# Editing a minibinder against a GNAT acetyltransferase

The starting design is a 75-residue minibinder that rests its second and third helices against a GNAT superfamily N-acetyltransferase from Armatimonas.

Target: MRSLPSCRLATRNDASALAALASETFLHTWRELVPDADRAAYAAATFTTTALQADLERPTVSYLVLESETGELGGYARLSVGAAPPASLTLPQPALLDRFYLRASWHGTGAAQQLLEAVIAHALRHEVATLWLCHHPSNLRAGRFYARQGFTETGVGLPFVLAEHTYHDVILVRAIFG

Starting binder: EKEKKSEKKFRKLFKKYRKNERFLRLFKLVFKYLSPSSGAKYEIEDGKVRFENVDDEFYYKLYKNLKKYVKLLDF

Predicted complex (target, then binder):
């Protein structure tokens, strides 16, 4: 039985473990939507130690990680403070939550809520008032989670191109204050 | 009715954290978010806050948000 995880900011020393976690969770999450070759190529190009090191040095980008008592990373989020949505949306003091993933074994344990609470706490420290994200409707688990956490549909779509396919995400928004 | 008690609750919370820089930043952020729809304004002087154009509903929203995030941020 695993103890309750802790949540913290990732540092440069986490880049390799984070890249491995990001690759694993991406490949698993999209296994039924994205063809195997496309998924593998995207993950190999995107989730490298070097790429994560570069991201961790960007002042507007933060990674939060869930860490077990033994130091195993089980989930992560990427937050881009000040990243604006498409011009059709005007959001006060926005931040983009552009990655939010847990290992499959960590689903249903309350870990996703814990990670989002840490994201909100971090966002507040950076004077963010609105979170937005791109959601693919076929990811039913994530969709149900976001709805429970107060994210709402905007009616605005945002295409994502991966290999030769276009995936039609929708933008969800959550005001941090009520 | 519920909104009538919110000013007292807000004042108690503000007095508790008036010297806490994290709290003051949170207060300013919440106020900025709520004020465009109401025209509310504030001044802080000698650790005391004075408001303009603030009604019971504004106090309720202000207190509700502050209470929630004081708890979440573990002040």
């Amino acid at each position: 039985m695993r103890s309750l995880p802790s949540c913290r900011l990732a540092t440069r020393n986490d880049a390799s473990a984070l890249a491995a976690l990001a690759s694993e969770t991406f490949l698993h999450t999209w296994r039924e939507l994205v063809p195997d070759a496309d998924r593998a190529a995207y993950a190999a190009a995107t989730f490298t130690t070097t790429a994560l090191q570069a991201d961790l040095e960007r002042p507007t980008v933060s990674y939060l990680v869930l860490e077990s008592e033994t130091g195993e990373l089980g989930g992560y989020a990427r937050l881009s403070v000040g990243a604006a949505p498409p011009a059709s949306l005007t959001l006060p003091q926005p931040a983009l939550l552009d990655r939010f993933y847990l290992r499959a074994s960590w689903h249903g344990t309350g870990a996703a809520q814990q990670l989002l609470e840490a994201v909100i706490a971090h966002a507040l420290r950076h004077e963010v008032a609105t979170l937005w994200l791109c959601h693919h409707p076929s990811n039913l688990r994530a969709g149900r989670f976001y709805a429970r956490q107060g994210f709402t549909e905007t009616g605005v779509g945002l295409p994502f191109v991966l290999a030769e396919h276009t995936y039609h995400d929708v933008i969800l928004v959550r005001a941090i204050f009520g | 009715e519920k909104e009538k008690k919110s000013e007292k609750k807000f004042r108690k919370l503000f007095k508790k954290y008036r010297k806490n820089e994290r709290f003051l930043r949170l207060f300013k952020l919440v106020f900025k978010y709520l004020s465009p729809s109401s025209g509310a304004k504030y001044e802080i002087e000698d650790g005391k806050v004075r408001f303009e154009n603030v009604d019971d509903e504004f106090y309720y929203k202000l207190y509700k948000n502050l209470k929630k995030y004081v708890k979440l941020l573990d002040f």

The binder's Leu26, Leu29, Val30 and Tyr33 in helix 2, with Asn65 and Tyr69 in helix 3, gather around Phe177 near the target's C terminus. Binder Leu72 and Leu73 lie along a target helix, from Glu117 to Leu124.

All structures and effects on binding here are computed, so they are plausible estimates rather than measurements. Each mutant is made from the best binder so far, called the baseline, and compared with it.

## Leu29Pro

Problem: Leu29 in helix 2 touches target Glu127 and Phe177. Describe the predicted binding consequence of Leu29Pro.

Solution: Decline. Proline keeps both partners, and binder Lys28 even gains a salt bridge to target Glu127. The likely cost is to the helix, since proline cannot donate a backbone hydrogen bond. Leucine stays.

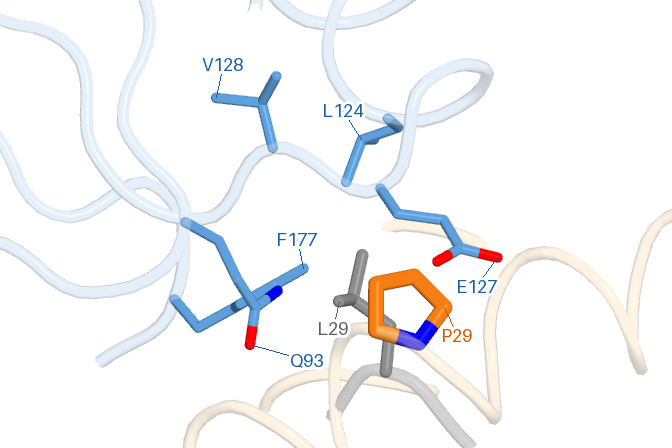
Leu29Pro near target Glu127 and Phe177, with the old side chain gray, the new one orange and target residues blue. Only one of the repeated predictions is pictured each time, with dashes for its possible hydrogen bonds; some don't hold up in repeat predictions, and the text doesn't count them.

## Tyr69Phe and Leu73Tyr

Problem: In helix 3, Tyr69 lies against target Leu124, Ile176 and Phe177 and hydrogen-bonds to the Ile176 backbone, while Leu73 meets target Ala121 and Leu124. Would Tyr69Phe with Leu73Tyr hurt the binder's predicted grip?

Solution: Yes, binding is expected to weaken, and both edits are dropped. Phe69 loses the hydrogen bond, while Tyr73 adds bonds to the backbone of target Glu117 and Ala121. Either the missing hydroxyl or the added bulk could be responsible.

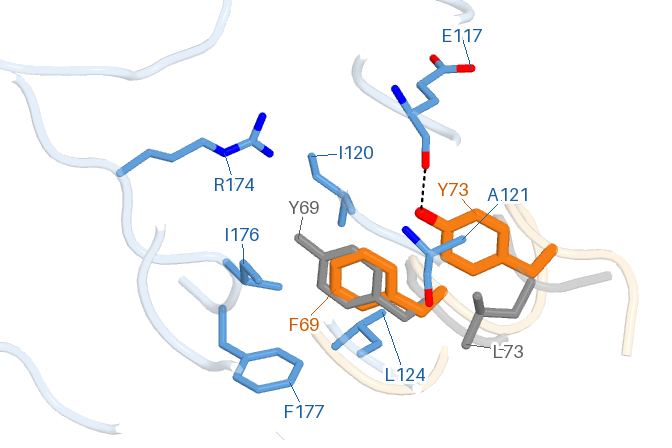
Tyr69Phe and Leu73Tyr with target Glu117, Ala121, Leu124, Ile176 and Phe177.

## Lys32Glu and Leu72Glu

Problem: Lys32 in helix 2 touches target Gln93, and Leu72 in helix 3 touches target Glu117 and Ile120. Following Lys32Glu and Leu72Glu, how does the binder compare with the baseline?

Solution: It is predicted to bind comparably, so the baseline stands. Glu32 only grazes target Gln93, and Glu72 has no lasting partner, which suggests that the original contacts are dispensable here.

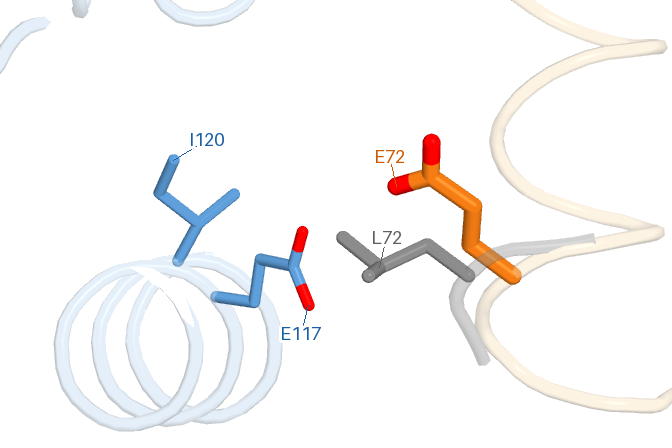
Leu72Glu beside target Glu117 and Ile120.

## Tyr69Trp

Problem: Binder Tyr69 combines ring packing with a hydrogen bond to the target's Ile176 backbone. What verdict describes the predicted effect of Tyr69Trp?

Solution: Decline. Tryptophan keeps these contacts and reaches target Ile120, while binder Leu72 loses target Glu117. The larger ring may crowd its neighbors, though the contacts give no clear explanation. Tyrosine stays.

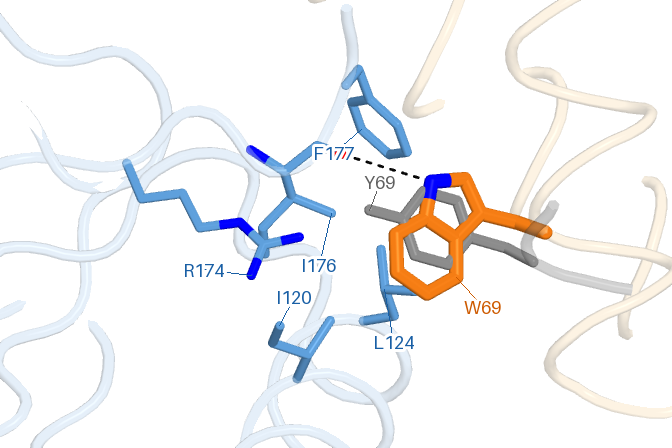
Tyr69Trp among target Ile120, Leu124, Ile176 and Phe177.

## Asn65Gln

Problem: Asn65 in helix 3 touches target Phe177 and hydrogen-bonds to the backbone of target Gly178. Would Asn65Gln loosen the binder's hold?

Solution: Yes, predicted binding falls sharply, and the edit is rejected. The mutant cannot be placed reliably on the target. Glutamine carries the same amide one carbon farther out, so this site probably depends on exact reach.

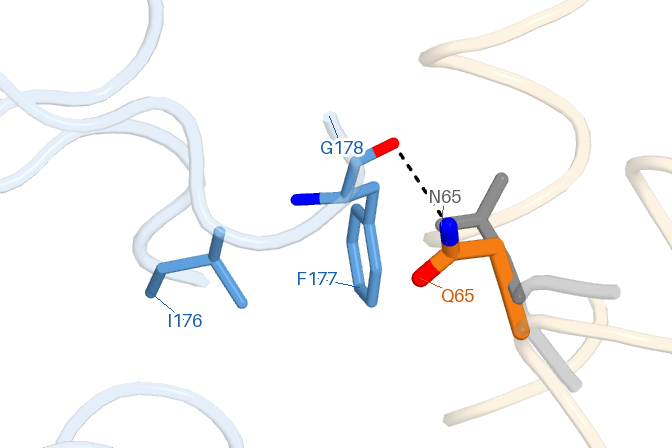
Asn65Gln beside target Ile176, Phe177 and Gly178.

## Lys32Arg

Problem: Binder Lys32 rests against Gln93 in a target loop. After Lys32Arg, how does binding compare with the baseline?

Solution: It is predicted to be similar, and lysine stays. Arginine trades that contact for a salt bridge with target Glu127. Such pairs often gain little where water competes for the charges, which may apply here.

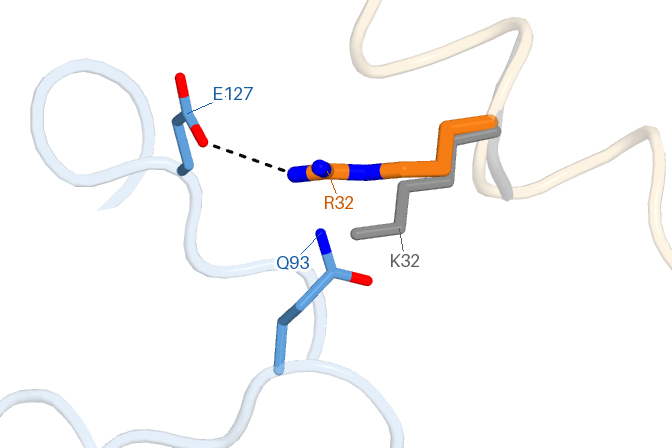
Lys32Arg with target Gln93 and Glu127.

## Val70Thr

Problem: Val70 in helix 3 makes no steady contact with the target. Give the predicted consequence of Val70Thr.

Solution: Improvement. This mutant becomes the baseline. Threonine, similar in shape but more polar, has no steady target contact either, yet neighboring Tyr69 gains a hydrogen bond to target Arg174. The benefit is presumably indirect, perhaps through how helix 3 sits.

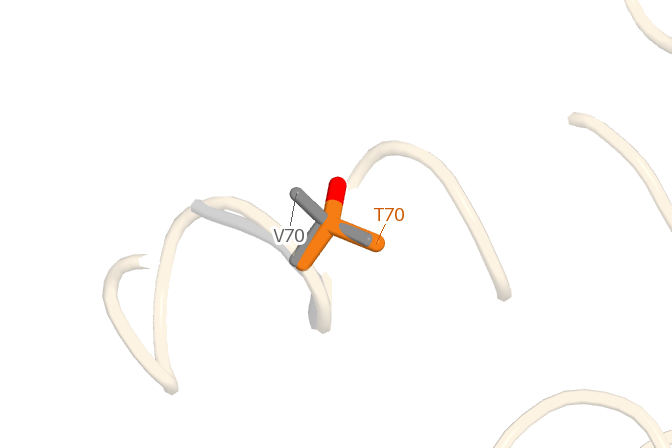
Val70Thr, with no target residue near enough to draw.

## Arg25Tyr and Tyr33Met

Problem: In helix 2, Arg25 has no regular target partner, while Tyr33 now lies against target Pro92, Ala129 and Phe177. Would Arg25Tyr with Tyr33Met hurt the binder's grip?

Solution: Yes, binding is predicted to be far weaker, and neither edit is kept. Tyr25 hydrogen-bonds to target Glu127, Met33 exchanges target Pro92 for Gln93, and binder Tyr69 loses its bond to target Arg174. A flexible methionine may replace a flat ring poorly, but this mutant alone cannot separate the edits.

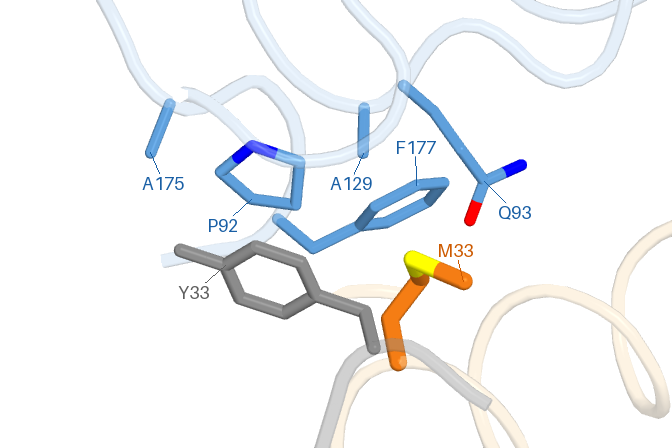
Tyr33Met among target Pro92, Gln93, Ala129 and Phe177.

## Arg25Tyr

Problem: Binder Arg25, which lacks a steady target contact, now changes alone. Following Arg25Tyr, how does the binder compare with the baseline?

Solution: It is predicted to bind worse, so arginine stays. Tyr25 gains hydrogen bonds to the backbone of target Leu124 and Arg125, which does not explain a loss. The previous mutant's steeper fall suggests that Tyr33Met does additional harm there.

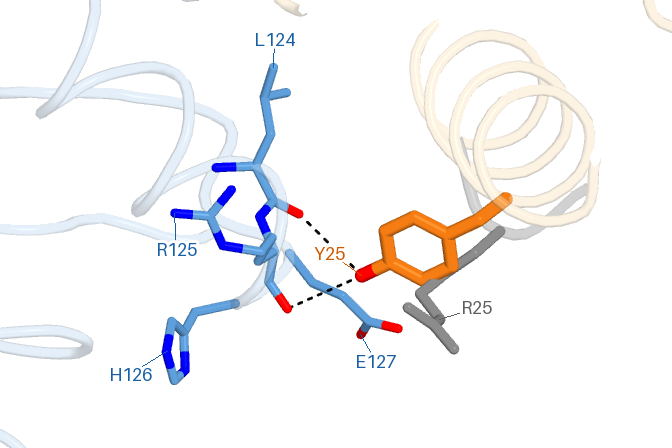
Arg25Tyr near target Leu124, Arg125, His126 and Glu127.

## Lys68Gln

Problem: Lys68 in helix 3 sits close to another positive charge, target Arg174. What change in binding is predicted for Lys68Gln?

Solution: None. Neutral glutamine only brushes target Arg174, and binder Tyr69 loses its hydrogen bond to that residue. Any relief from repulsion seems small or offset, and the baseline stands.

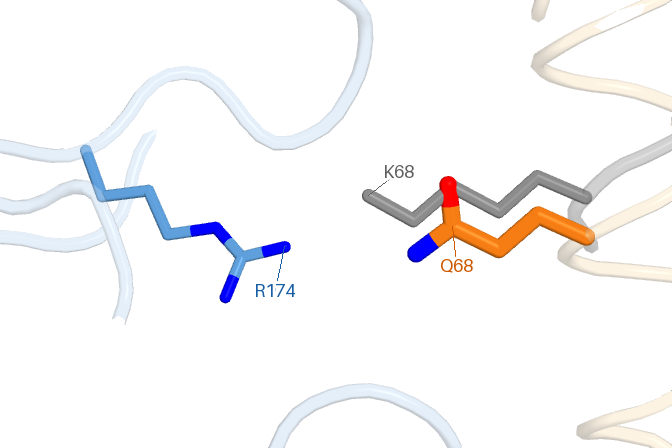
Lys68Gln beside target Arg174.

## Leu34Phe

Problem: Leu34 in helix 2 just skims target Gly178. Would Leu34Phe weaken the binder's hold?

Solution: No, it is predicted to strengthen it, and the edit joins Val70Thr in the baseline. Phe34 settles against target Phe177, and binder Lys64 gains a hydrogen bond to the target's Gly178 backbone. Fuller packing around that aromatic ring probably outweighs the loss of binder Tyr69's bond to target Arg174.

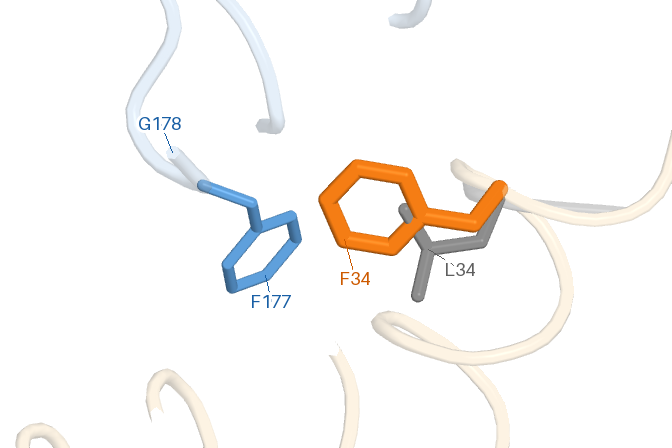
Leu34Phe with target Phe177 and Gly178.

## Phe34Leu and Leu72Val

Problem: Binder Phe34 touches target Phe177, and binder Leu72 now spans target Glu117, Ile120 and Ala121. Following Phe34Leu and Leu72Val, how does binding compare with the baseline?

Solution: It is predicted to be much worse, and both edits are discarded. Leu34 loses its hold on the target, and Val72 reaches only target Ala121. Undoing Leu34Phe likely explains part of the fall. Valine may add to it by suiting helices poorly, since lost contacts alone seem tolerable in the mutant carrying Leu72Glu.

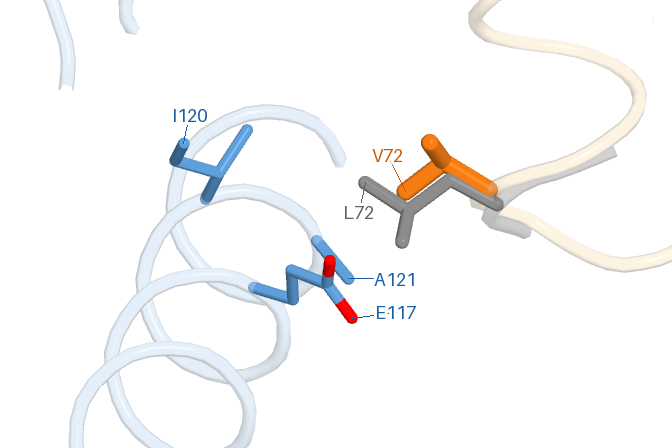
Leu72Val beside target Glu117, Ile120 and Ala121.

## Tyr69Asp

Problem: The ring of binder Tyr69 rests among target Leu124, Ile176 and Phe177. Sum up the predicted effect of Tyr69Asp.

Solution: Decline. The drop is large, no dependable arrangement of the complex emerges, and tyrosine stays. A short, charged aspartate presumably cannot fill this hydrophobic site and is costly to bury.

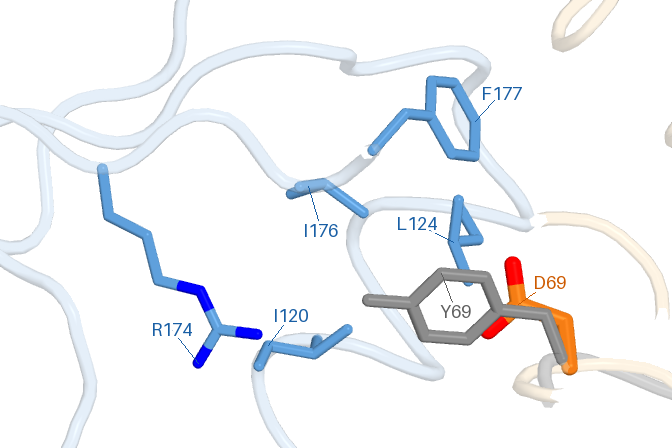
Tyr69Asp laid onto the baseline's pose, with target Leu124, Arg174, Ile176 and Phe177.

## Val30Tyr

Problem: Val30 in helix 2 touches target Phe177. Would Val30Tyr hurt the binder's grip?

Solution: Yes, predicted binding weakens greatly, so valine stays. Tyr30 still touches target Phe177, but binder Tyr33 loses that ring and meets target Gln93. The bulkier residue probably displaces its neighbor.

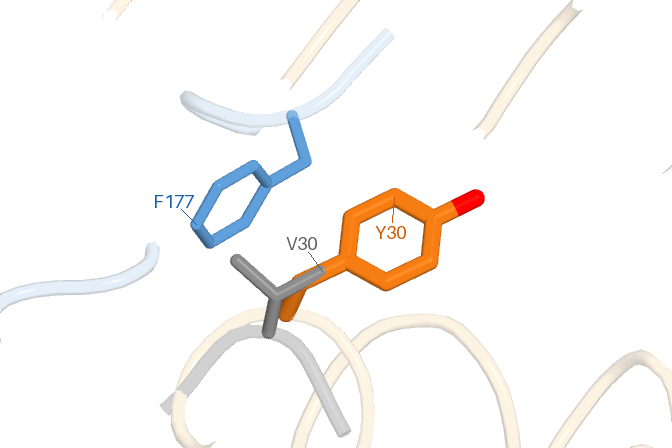
Val30Tyr beside target Phe177.

## Arg22Glu and Phe75Ile

Problem: Arg22 in helix 2 lies near the like-charged target Arg125, while the binder's last residue, Phe75, has no steady target contact. Following Arg22Glu and Phe75Ile, how does the binder compare with the baseline?

Solution: It is predicted to bind better, and both edits are carried forward. Glu22 forms a salt bridge with target Arg125, while Ile75 remains without a partner. Turning repulsion into attraction is a plausible reason, although neither edit is tested alone.

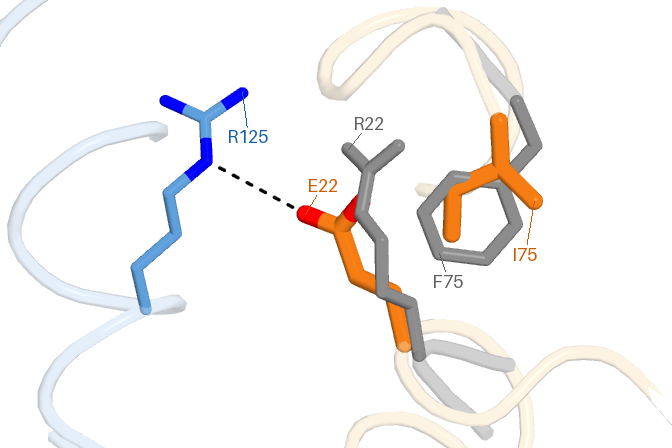
Arg22Glu and Phe75Ile, with target Arg125.

## Glu1Ser and Glu3Tyr

Problem: Glu1 and Glu3, in the binder's opening loop, have no lasting contact with the target. What binding change is predicted for Glu1Ser with Glu3Tyr?

Solution: None. Neither new residue engages the target, probably because this end lies away from the interface. The baseline is unchanged.

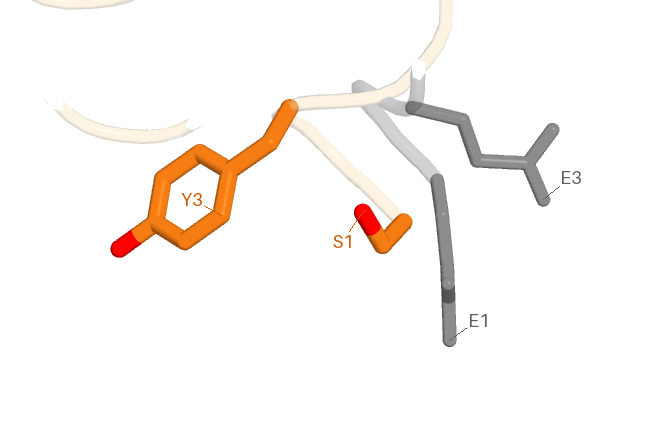
Glu1Ser and Glu3Tyr, with no target residue near enough to draw.

## Glu22Asp

Problem: Binder Glu22 forms a salt bridge with target Arg125. Would Glu22Asp loosen the binder's hold?

Solution: Yes, binding is expected to weaken, and glutamate stays. Aspartate keeps the charge but loses the bridge, apparently because it is one carbon too short.

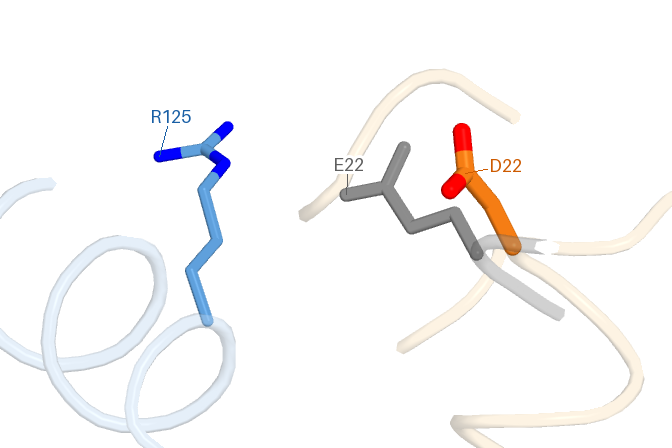
Glu22Asp near target Arg125.

## Glu1Ser

Problem: Glu1, at the binder's N terminus, has no target partner. After Glu1Ser alone, how does binding compare with the baseline?

Solution: It is predicted to be about the same, and the edit is not kept. Serine also stays clear of the target, which likely explains the indifference.

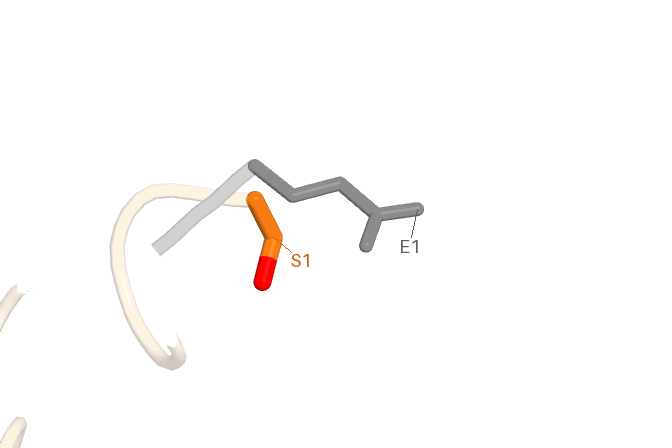
Glu1Ser, with no target residue close enough to show.

## The final design

The best design carries Arg22Glu, Leu34Phe, Val70Thr and Phe75Ile. It is predicted to bind far better than the starting design, and its interface is modelled with confidence.

Final binder: EKEKKSEKKFRKLFKKYRKNEEFLRLFKLVFKYFSPSSGAKYEIEDGKVRFENVDDEFYYKLYKNLKKYTKLLDI

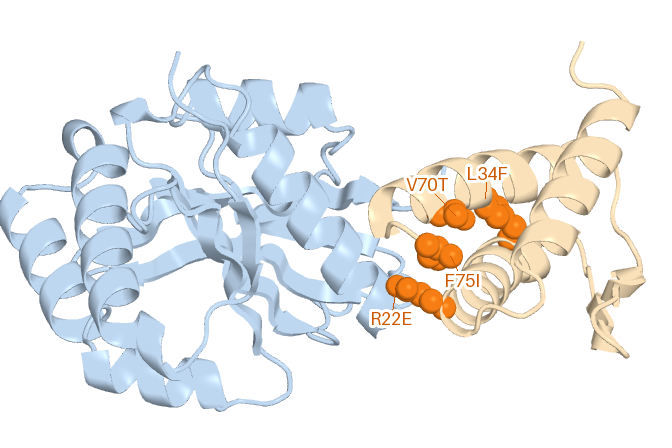
The final complex, with the target pale blue, the binder pale orange and side chains that differ from the start as orange spheres.

## What this target wants from a binder

The predictions favor a snug hydrophobic enclosure for target Phe177, built from binder Leu26, Leu29, a small Val30 and aromatic rings at 33, 34 and 69. They also favor precise hydrogen bonds to the nearby backbone, from binder Asn65 to target Gly178 and from binder Tyr69 to target Ile176. At 69, tyrosine fares best of the residues tried.

Along the target helix, the favored binder offers leucines at 72 and 73 and a glutamate at 22 long enough to reach target Arg125. Threonine at binder position 70 appears to help indirectly, while positions 1, 3, 32 and 68 tolerate the edits tried.

The predictions argue against proline at binder position 29, tyrosine at 25 or 30, a longer amide at 65, a shorter acid at 22, and tryptophan or aspartate at 69. Met33, Phe69, Val72 and Tyr73 are also suspect in the binder, though each appears only alongside another edit.